The target is the recombinase XerC from an unclassified Methylophaga, possibly a single domain of it: MTEHTLSKTIDRYLTVKEEKQLFKVVGSIKGNLAERDMAWMELLRYTAIRVGSLVGISVQDARHAIAIGRLELRSEFAKRGKGYSIPLTKKAKHALKELLRVRVAMGYALEPDAPLVMSQKGKGISIRSLQSRLRHWVDMAGLDDITPHWFRHTLAMRIMNQSTAVNKLGVVQAALGHTTATATMIYTRPSKEDIALAMEEAS

The starting binder is a nanobody: EVQLVESGGGLVQTGGSLRLSCTASGSISSLDLMGWYRQVPGTQYELVAGIAKSGSALYEDSVKGRFTISRDNAKNTLYLQMNSLKPEDTGMYYCAGASATIPRKSWGQGTQVTVSS

Structure prediction before any mutation:
């Protein structure tokens, strides 16, 4: 399947082939570190949350999300006390369960207020460390330099390209926690090829 | 520090076969994944085939069914059997290993594979 690249106003996102390759490589490796990294990458991919939200998730947040089937997030641009929530897909719920399991396997008790994702140094993983781990796996898979924000773009583009929902843009807006439609509009920009094809089809 | 030496490349016609070898100067037992990467001009490396410590193999979709990766731990050697070669398989092939904690390192000069029409 060929995926169209959006115009210069959006960074690249993962093609189906690239996503498959990345997760296949990480999944081929056993051990706590690989399993931890697999799980938070899956969480990013299937929830589209920002890395700032990811590193801020506590053990209690994860347990609550699993119990109610929704991940509740504080929006950095929302008013105090206002955030958004997203439904957990089966894969996102699995990723949270794996992060809890791997936390214990790494020797960390399930303290409610503790960070869900731990570094090897006994502290919650930093954004810089997470980016470094992603680069490590991306390089190992032989892929272009990928940033964590690409997982967010990938979910948005999969919804726009593959969903049967009538209001795909509204779905993307809700999933990404955008407070305005303007922020979401970057996912609607057609390529020159898309425009040409659509005009030809309407002729 | 383990050094890897690639060999077995060459010029071959479409439909032909080549067998690439990658010999390590020391033990490769600590590496979680050994793999063959290729570089097509103007691109980054891509993982063509990999073999995990467990023996599980993984392949890029375009080579699956045509290429077979294997390792001989007694000889510290990684192999790539390349069958039904196509012009798009042309490139410089590198052997590398990595683990969850040890980043992939550039080793050697690679071995050129050229597939003519």
């Amino acid at each position: 399947m060929t995926e169209h690249t959006l115009s210069k106003t959006i960074d690249r996102y993962l093609t189906v082939k690239e996503e498959k390759q990345l997760f296949k490589v990480v999944g081929s490796i056993k051990g706590n570190l690989a399993e931890r990294d697999m799980a938070w990458m899956e969480l990013l991919r299937y929830t589209a949350i920002r890395v700032g939200s990811l590193v801020g998730i506590s053990v209690q947040d994860a347990r609550h999300a699993i119990a109610i089937g929704r991940l509740e997030l504080r929006s950095e641009f929302a008013k105090r006390g206002k955030g958004y929530s997203i439904p957990l897909t089966k894969k996102a719920k699995h990723a949270l369960k794996e992060l809890l399991r791997v936390r214990v396997a790494m020797g960390y008790a399930l303290e409610p207020d503790a960070p869900l994702v731990m570094s090897q140094k006994g502290k919650g993983i930093s954004i810089r460390s997470l980016q470094s781990r992603l680069r490590h796996w991306v390089d190992m898979a032989g892929l272009d330099d990928i940033t964590p924000h690409w997982f967010r773009h990938t979910l948005a583009m999969r919804i726009m390209n593959q969903s049967t929902a009538v209001n795909k843009l509204g779905v993307v807006q809700a999933a990404l926690g955008h407070t305005t439609a303007t922020a979401t509009m970057i996912y609607t920009r057609p390529s020159k090829e898309d425009i040409a094809l659509a005009m030809e089809e309407a002729s | 520090e383990v050094q890897l030496v690639e060999s077995g490349g060459g010029l071959v016609q479409t439909g032909g076969s080549l067998r690439l070898s990658c010999t390590a100067s020391g033990s490769i037992s600590s590496l979680d994944l050994m793999g063959w990467y290729r570089q097509v001009p103007g691109t980054q490396y891509e993982l063509v085939a990999g073999i995990a410590k467990s023996g599980s193999a993984l392949y890029e979709d375009s080579v699956k069914g045509r290429f077979t990766i294997s390792r001989d731990n007694a000889k510290n050697t990684l192999y790539l059997q390349m069958n039904s070669l196509k012009p798009e398989d042309t490139g410089m092939y590198y052997c590398a290993g990595a683990s969850a904690t040890i980043p992939r390192k550039s080793w050697g000069q690679g071995t050129q594979v050229t597939v003519s029409s």

Both chains are numbered sequentially, without an antibody numbering scheme. Every complex here is a computed model, so structures and binding outcomes are predictions, not measurements.

The starting design sits against a mostly helical surface. Its CDR1 touches target I29 and M140, CDR2 lies along target K24 and S28, and CDR3 reaches target L33, R133, H136, W137, D139 and M140. Framework residues E60 and D61 form salt bridges with target K17 and K20. Each mutant is compared with the parent, the best design so far.

Does a mutant with L33R in CDR1 and L58E in CDR2 hold the target more tightly?

Prediction: Seemingly not; its grip loosens greatly. In the parent, binder L33 rests on target I29 and M140, and binder L58 on target K24. The mutant has no reliable placement. Putting charges into these greasy contacts may be costly, though either edit could be responsible.

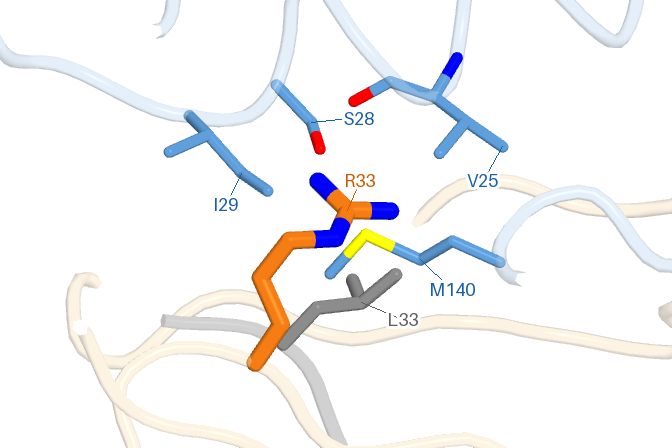
L33R overlaid on the parent's pose near target V25, S28, I29 and M140, with the old side chain gray, the new one orange and target residues blue. In every panel, a dashed line is a polar contact in that particular model; the discussion ignores those that don't recur across predictions.

A colleague thinks S56I in CDR2 with I102S in CDR3 weakens binding. Is that so?

Prediction: No, binding is comparable. Position 56 has no stable contact before or after, and 102 only grazes target H136 either way, which may explain the indifference. The parent stays.

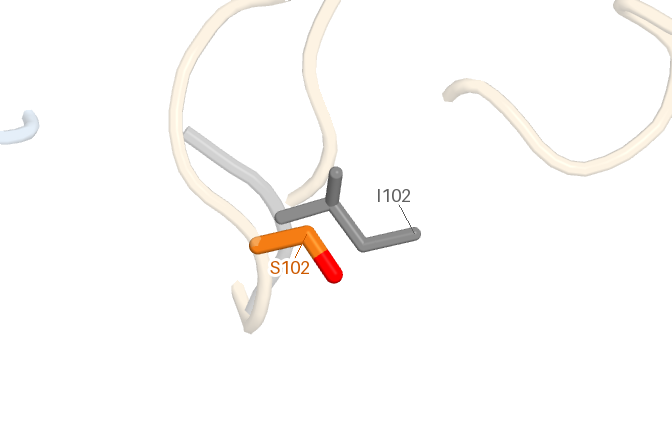
I102S, with no target residue near enough to draw.

Suppose CDR3 carries S99Y and T101F. Is this a poorer binder?

Prediction: No, a better one. Position 99 keeps its backbone hydrogen bond to target H136. Where T101 only brushes the surface, F101 packs against target L33, A34, R133 and W137. A broad ring filling this largely nonpolar patch is the likely gain, although the edits are not separated. Both enter the parent.

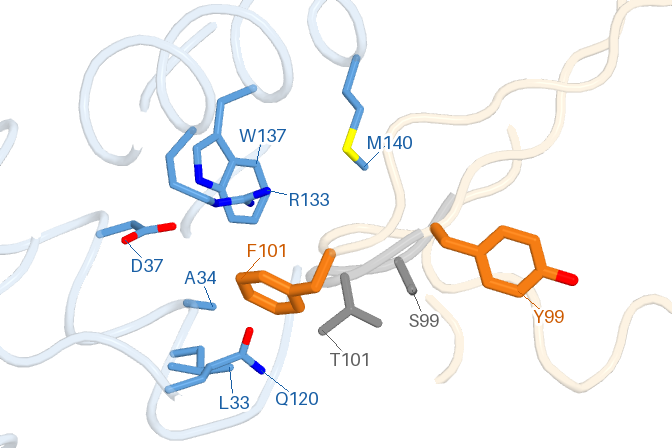
T101F and S99Y, with target residues including L33, A34, R133 and W137.

Is the target bound less tightly after A100L and F101L in CDR3?

Prediction: Yes, less tightly. Binder L100 retains the backbone hydrogen bonds to target R133 and H136 and the packing on W137, and adds target L33. Binder L101, however, keeps only target L33 of the ring's partners. Leucine seems too small to cover the patch.

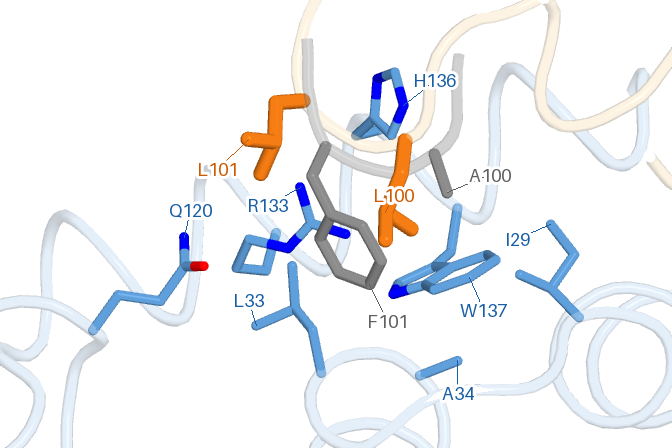
A100L and F101L beside target L33, A34, R133, H136 and W137.

The budget covers only mutants that improve binding. Does A100M with F101T qualify?

Prediction: It does not; binding goes down. Binder M100 extends to target L33 and A34, but T101 merely skims the area the ring occupied. A longer neighbour apparently cannot make up for the phenylalanine.

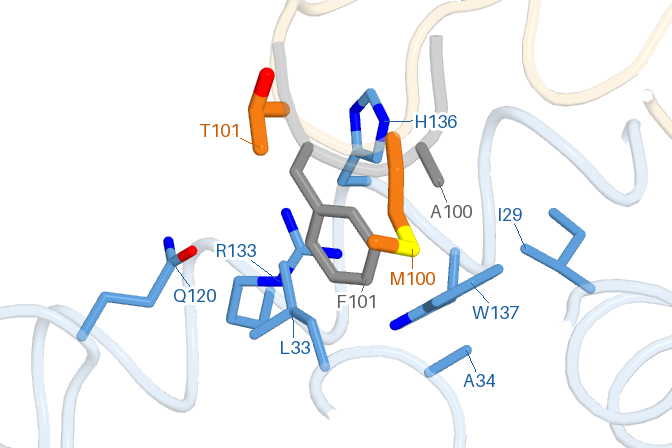
A100M and F101T beside target L33, A34, R133, H136 and W137.

If the binder carries L58H in CDR2 and P103K in CDR3, does binding strengthen?

Prediction: No, it weakens sharply. In the parent, L58 leans on target V25 and P103 hardly reaches target H136; the mutant finds no dependable pose. Polar histidine may suit that valine poorly, or losing proline may loosen CDR3.

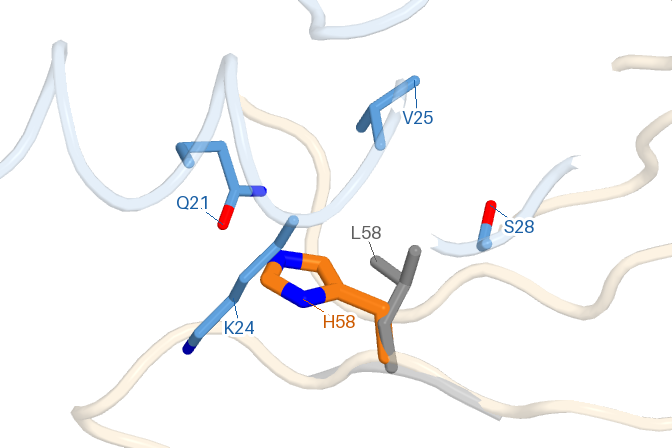
L58H superimposed on the parent's pose, near target Q21, K24, V25 and S28.

Does a mutant with S54Q and L58I, both in CDR2, hold on more tightly?

Prediction: Seemingly not; its grip stays similar. Q54 touches target K30 as serine does, while I58 keeps target V25 and adds K24. Isoleucine preserves the nonpolar character, which probably makes it an even trade. Neither edit is kept.

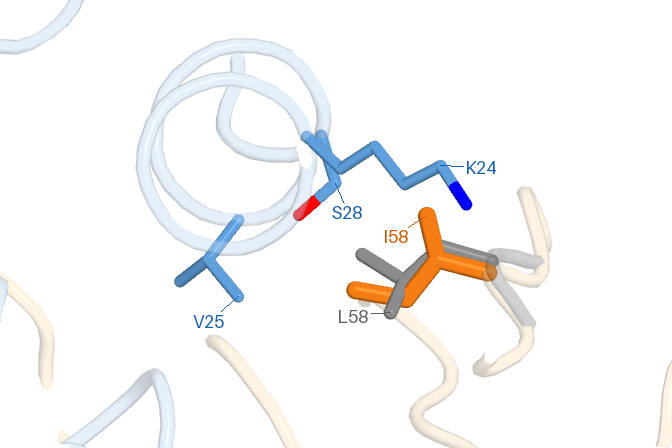
L58I alongside target K24, V25 and S28.

A colleague expects poorer binding from L31F in CDR1 with I102S in CDR3. Do you agree?

Prediction: No, it binds more strongly. Neither residue at 31 makes a lasting target contact, and position 102 goes from a backbone hydrogen bond with target H136 to a faint touch. The contacts do not explain the gain. Both edits are carried forward.

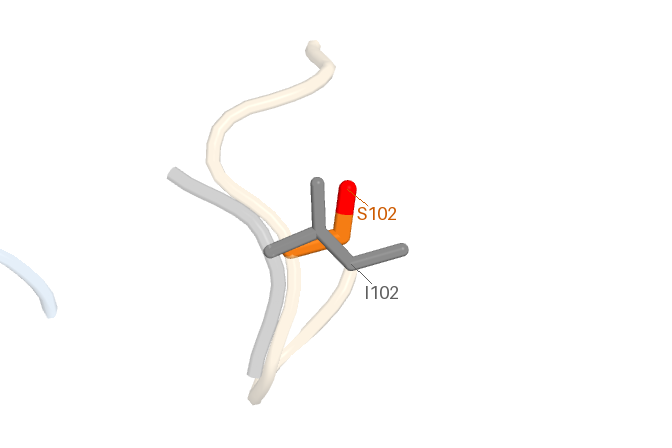
The I102S edit, with no target residue within drawing range.

Suppose CDR3 takes Y99R, A100R, S102T and K105Y. Does the binder get poorer?

Prediction: Yes, far poorer. The parent's 99 and 100 hydrogen-bond through their backbones to target H136, S102 grazes it, and K105 pairs with target D139. No trustworthy complex emerges for the mutant. Arginines near target R133 may be repelled, and tyrosine cannot form the salt bridge.

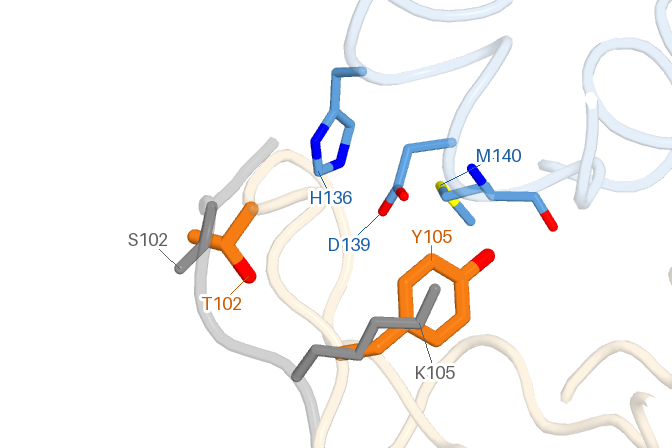
K105Y and S102T laid onto the parent's pose, with target H136, D139 and M140.

Is the target bound less tightly after D32V in CDR1 and Y99D in CDR3?

Prediction: Yes, much less tightly. Parent D32 scarcely meets target I29, and Y99 bonds to target H136 through its backbone. The mutant cannot be placed with confidence. A charge at 99 might disturb the loop, but the old contacts do not settle the cause.

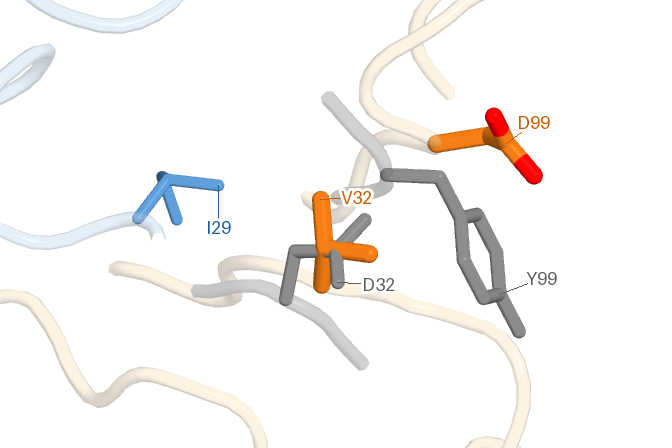
Y99D and D32V, with target I29.

With funds only for improvements, does the CDR3 set A98V, Y99T, F101M and S102L qualify?

Prediction: It does not; binding falls steeply. Position 98 still touches target M140, and 99 and 102 relate to target H136 as before. M101 retains target L33 but loses A34, R133 and W137, so the missing ring is a plausible contributor.

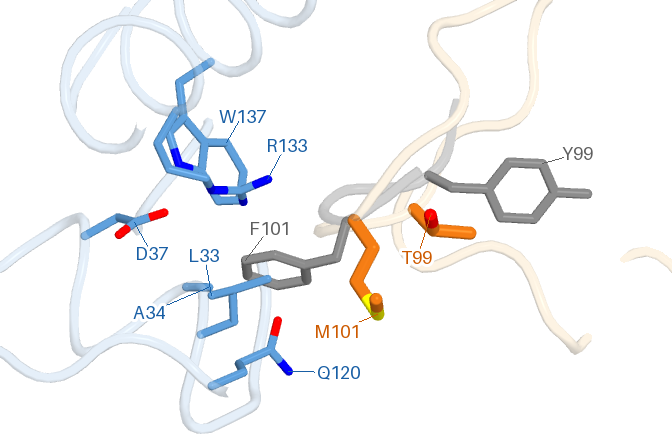
F101M and Y99T, with target residues including L33, A34, R133 and W137.

If CDR2 carries A52V and L58I, does binding get stronger?

Prediction: No, it stays about the same. V52 sits on target S28 like the alanine, and I58 adds S28 to target K24 and V25, while binder S54 loses target K30. These modest nonpolar swaps seem to be tolerated, and the parent is unchanged.

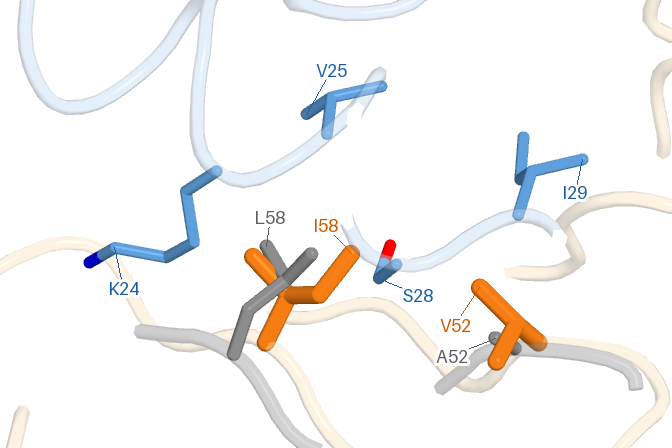
L58I and A52V next to target K24, V25, S28 and I29.

Does a mutant with A98V and F101L in CDR3 grip the target more tightly?

Prediction: Seemingly not; its grip loosens a great deal. Binder L101 again reaches only target L33, while V98 keeps alanine's contact with target M140. The drop exceeds that of the earlier F101L mutant, so branched valine may add a cost the contacts do not show.

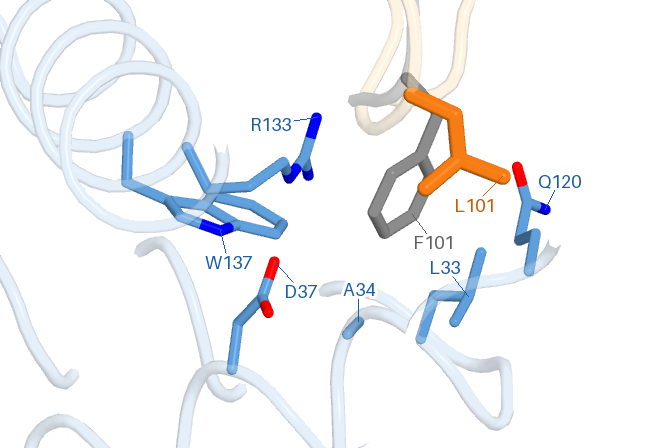
F101L facing target L33, A34, D37, R133 and W137.

A colleague believes S56I, A57T and L58I in CDR2, plus A98Y in CDR3, make binding poorer. Is that true?

Prediction: No, it binds more strongly. I56 and I58 both gain target S28, while position 57 stays out of contact. Y98 keeps target M140 and now also packs against and hydrogen-bonds to target D139, suiting a ring with a polar tip. S56I and L58I each appeared in neutral mutants, which points toward the tyrosine without isolating it. All four edits join the parent.

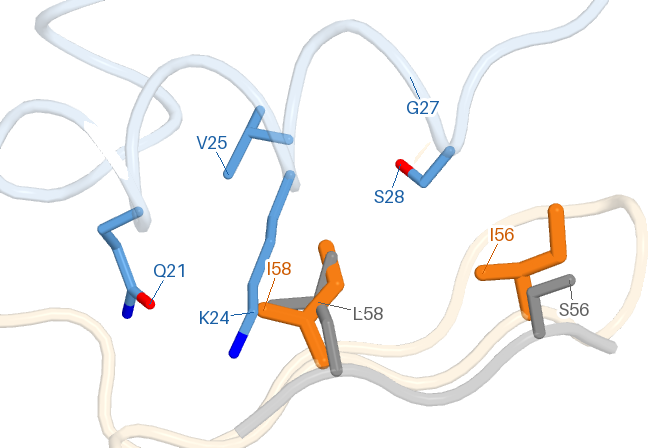
L58I and S56I near target Q21, K24, V25, G27 and S28.

Suppose D32E is added in CDR1 and A52L in CDR2. Is the binder poorer?

Prediction: Yes, poorer. Both longer side chains now press on target I29, and L52 keeps target S28. However, binder I56 and I58 lose S28, and S54 loses target K30. The extra bulk may prop CDR2 away from the surface.

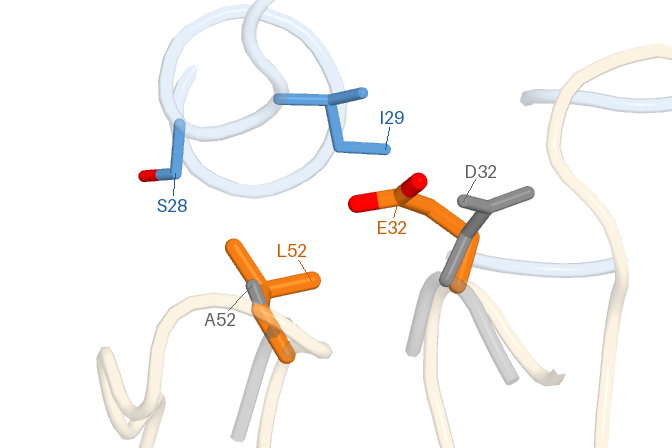
A52L and D32E beside target S28 and I29.

Is the target bound less tightly after I56W in CDR2 with Y98E, A100F and F101P in CDR3?

Prediction: Yes, far less tightly. The replaced residues contact target S28, D139 and M140, I29 and W137, and the L33 patch, respectively, and the mutant has no credible pose. Glutamate may repel target D139, and proline removes the aromatic ring and constrains the loop, but blame cannot be assigned.

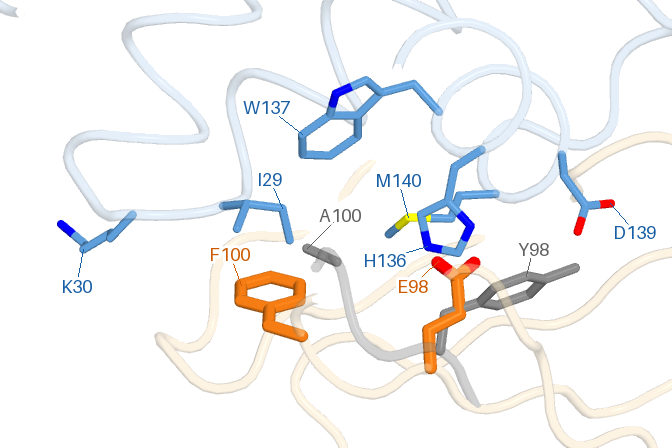
A100F and Y98E overlaid on the parent's pose, with target I29, K30, H136, W137, D139 and M140.

The best design carries L31F, S56I, A57T, L58I, A98Y, S99Y, T101F and I102S, and is predicted to bind far better than the start: EVQLVESGGGLVQTGGSLRLSCTASGSISSFDLMGWYRQVPGTQYELVAGIAKSGITIYEDSVKGRFTISRDNAKNTLYLQMNSLKPEDTGMYYCAGYYAFSPRKSWGQGTQVTVSS

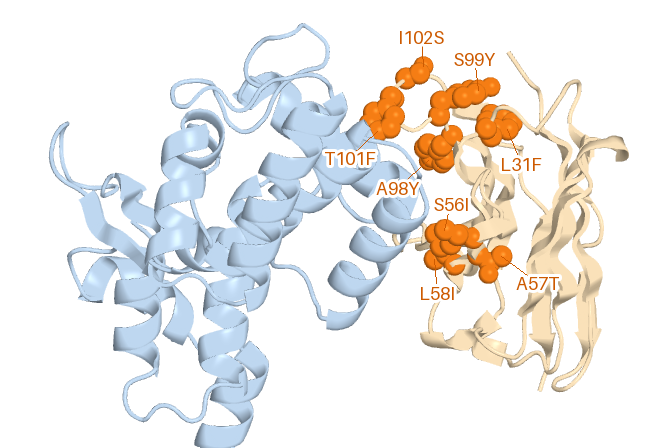
The whole final complex, with the target pale blue, the binder pale orange and side chains that differ from the start as orange spheres.

The predictions favor a binder built around CDR3: phenylalanine at 101 covering target L33, A34, R133 and W137, and tyrosine at 98 against target D139 and M140. Between them, Y99 and A100 supply backbone hydrogen bonds to target H136, with A100 also bonding to R133. Along target K24, V25 and S28, they favor leucine or isoleucine at binder 58 and a small residue at 52. The best model also keeps binder L33 and Y37 on target M140, framework acids E46, E60 and D61 paired with target K17, K20 and K24, and binder K105 paired with target D139.

The predictions disfavor replacing F101, valine at 98, added bulk at 32 and 52 together, and new charges at binder 33, 58 or 98 to 100. Since every edit comes with companions, these preferences remain inferences.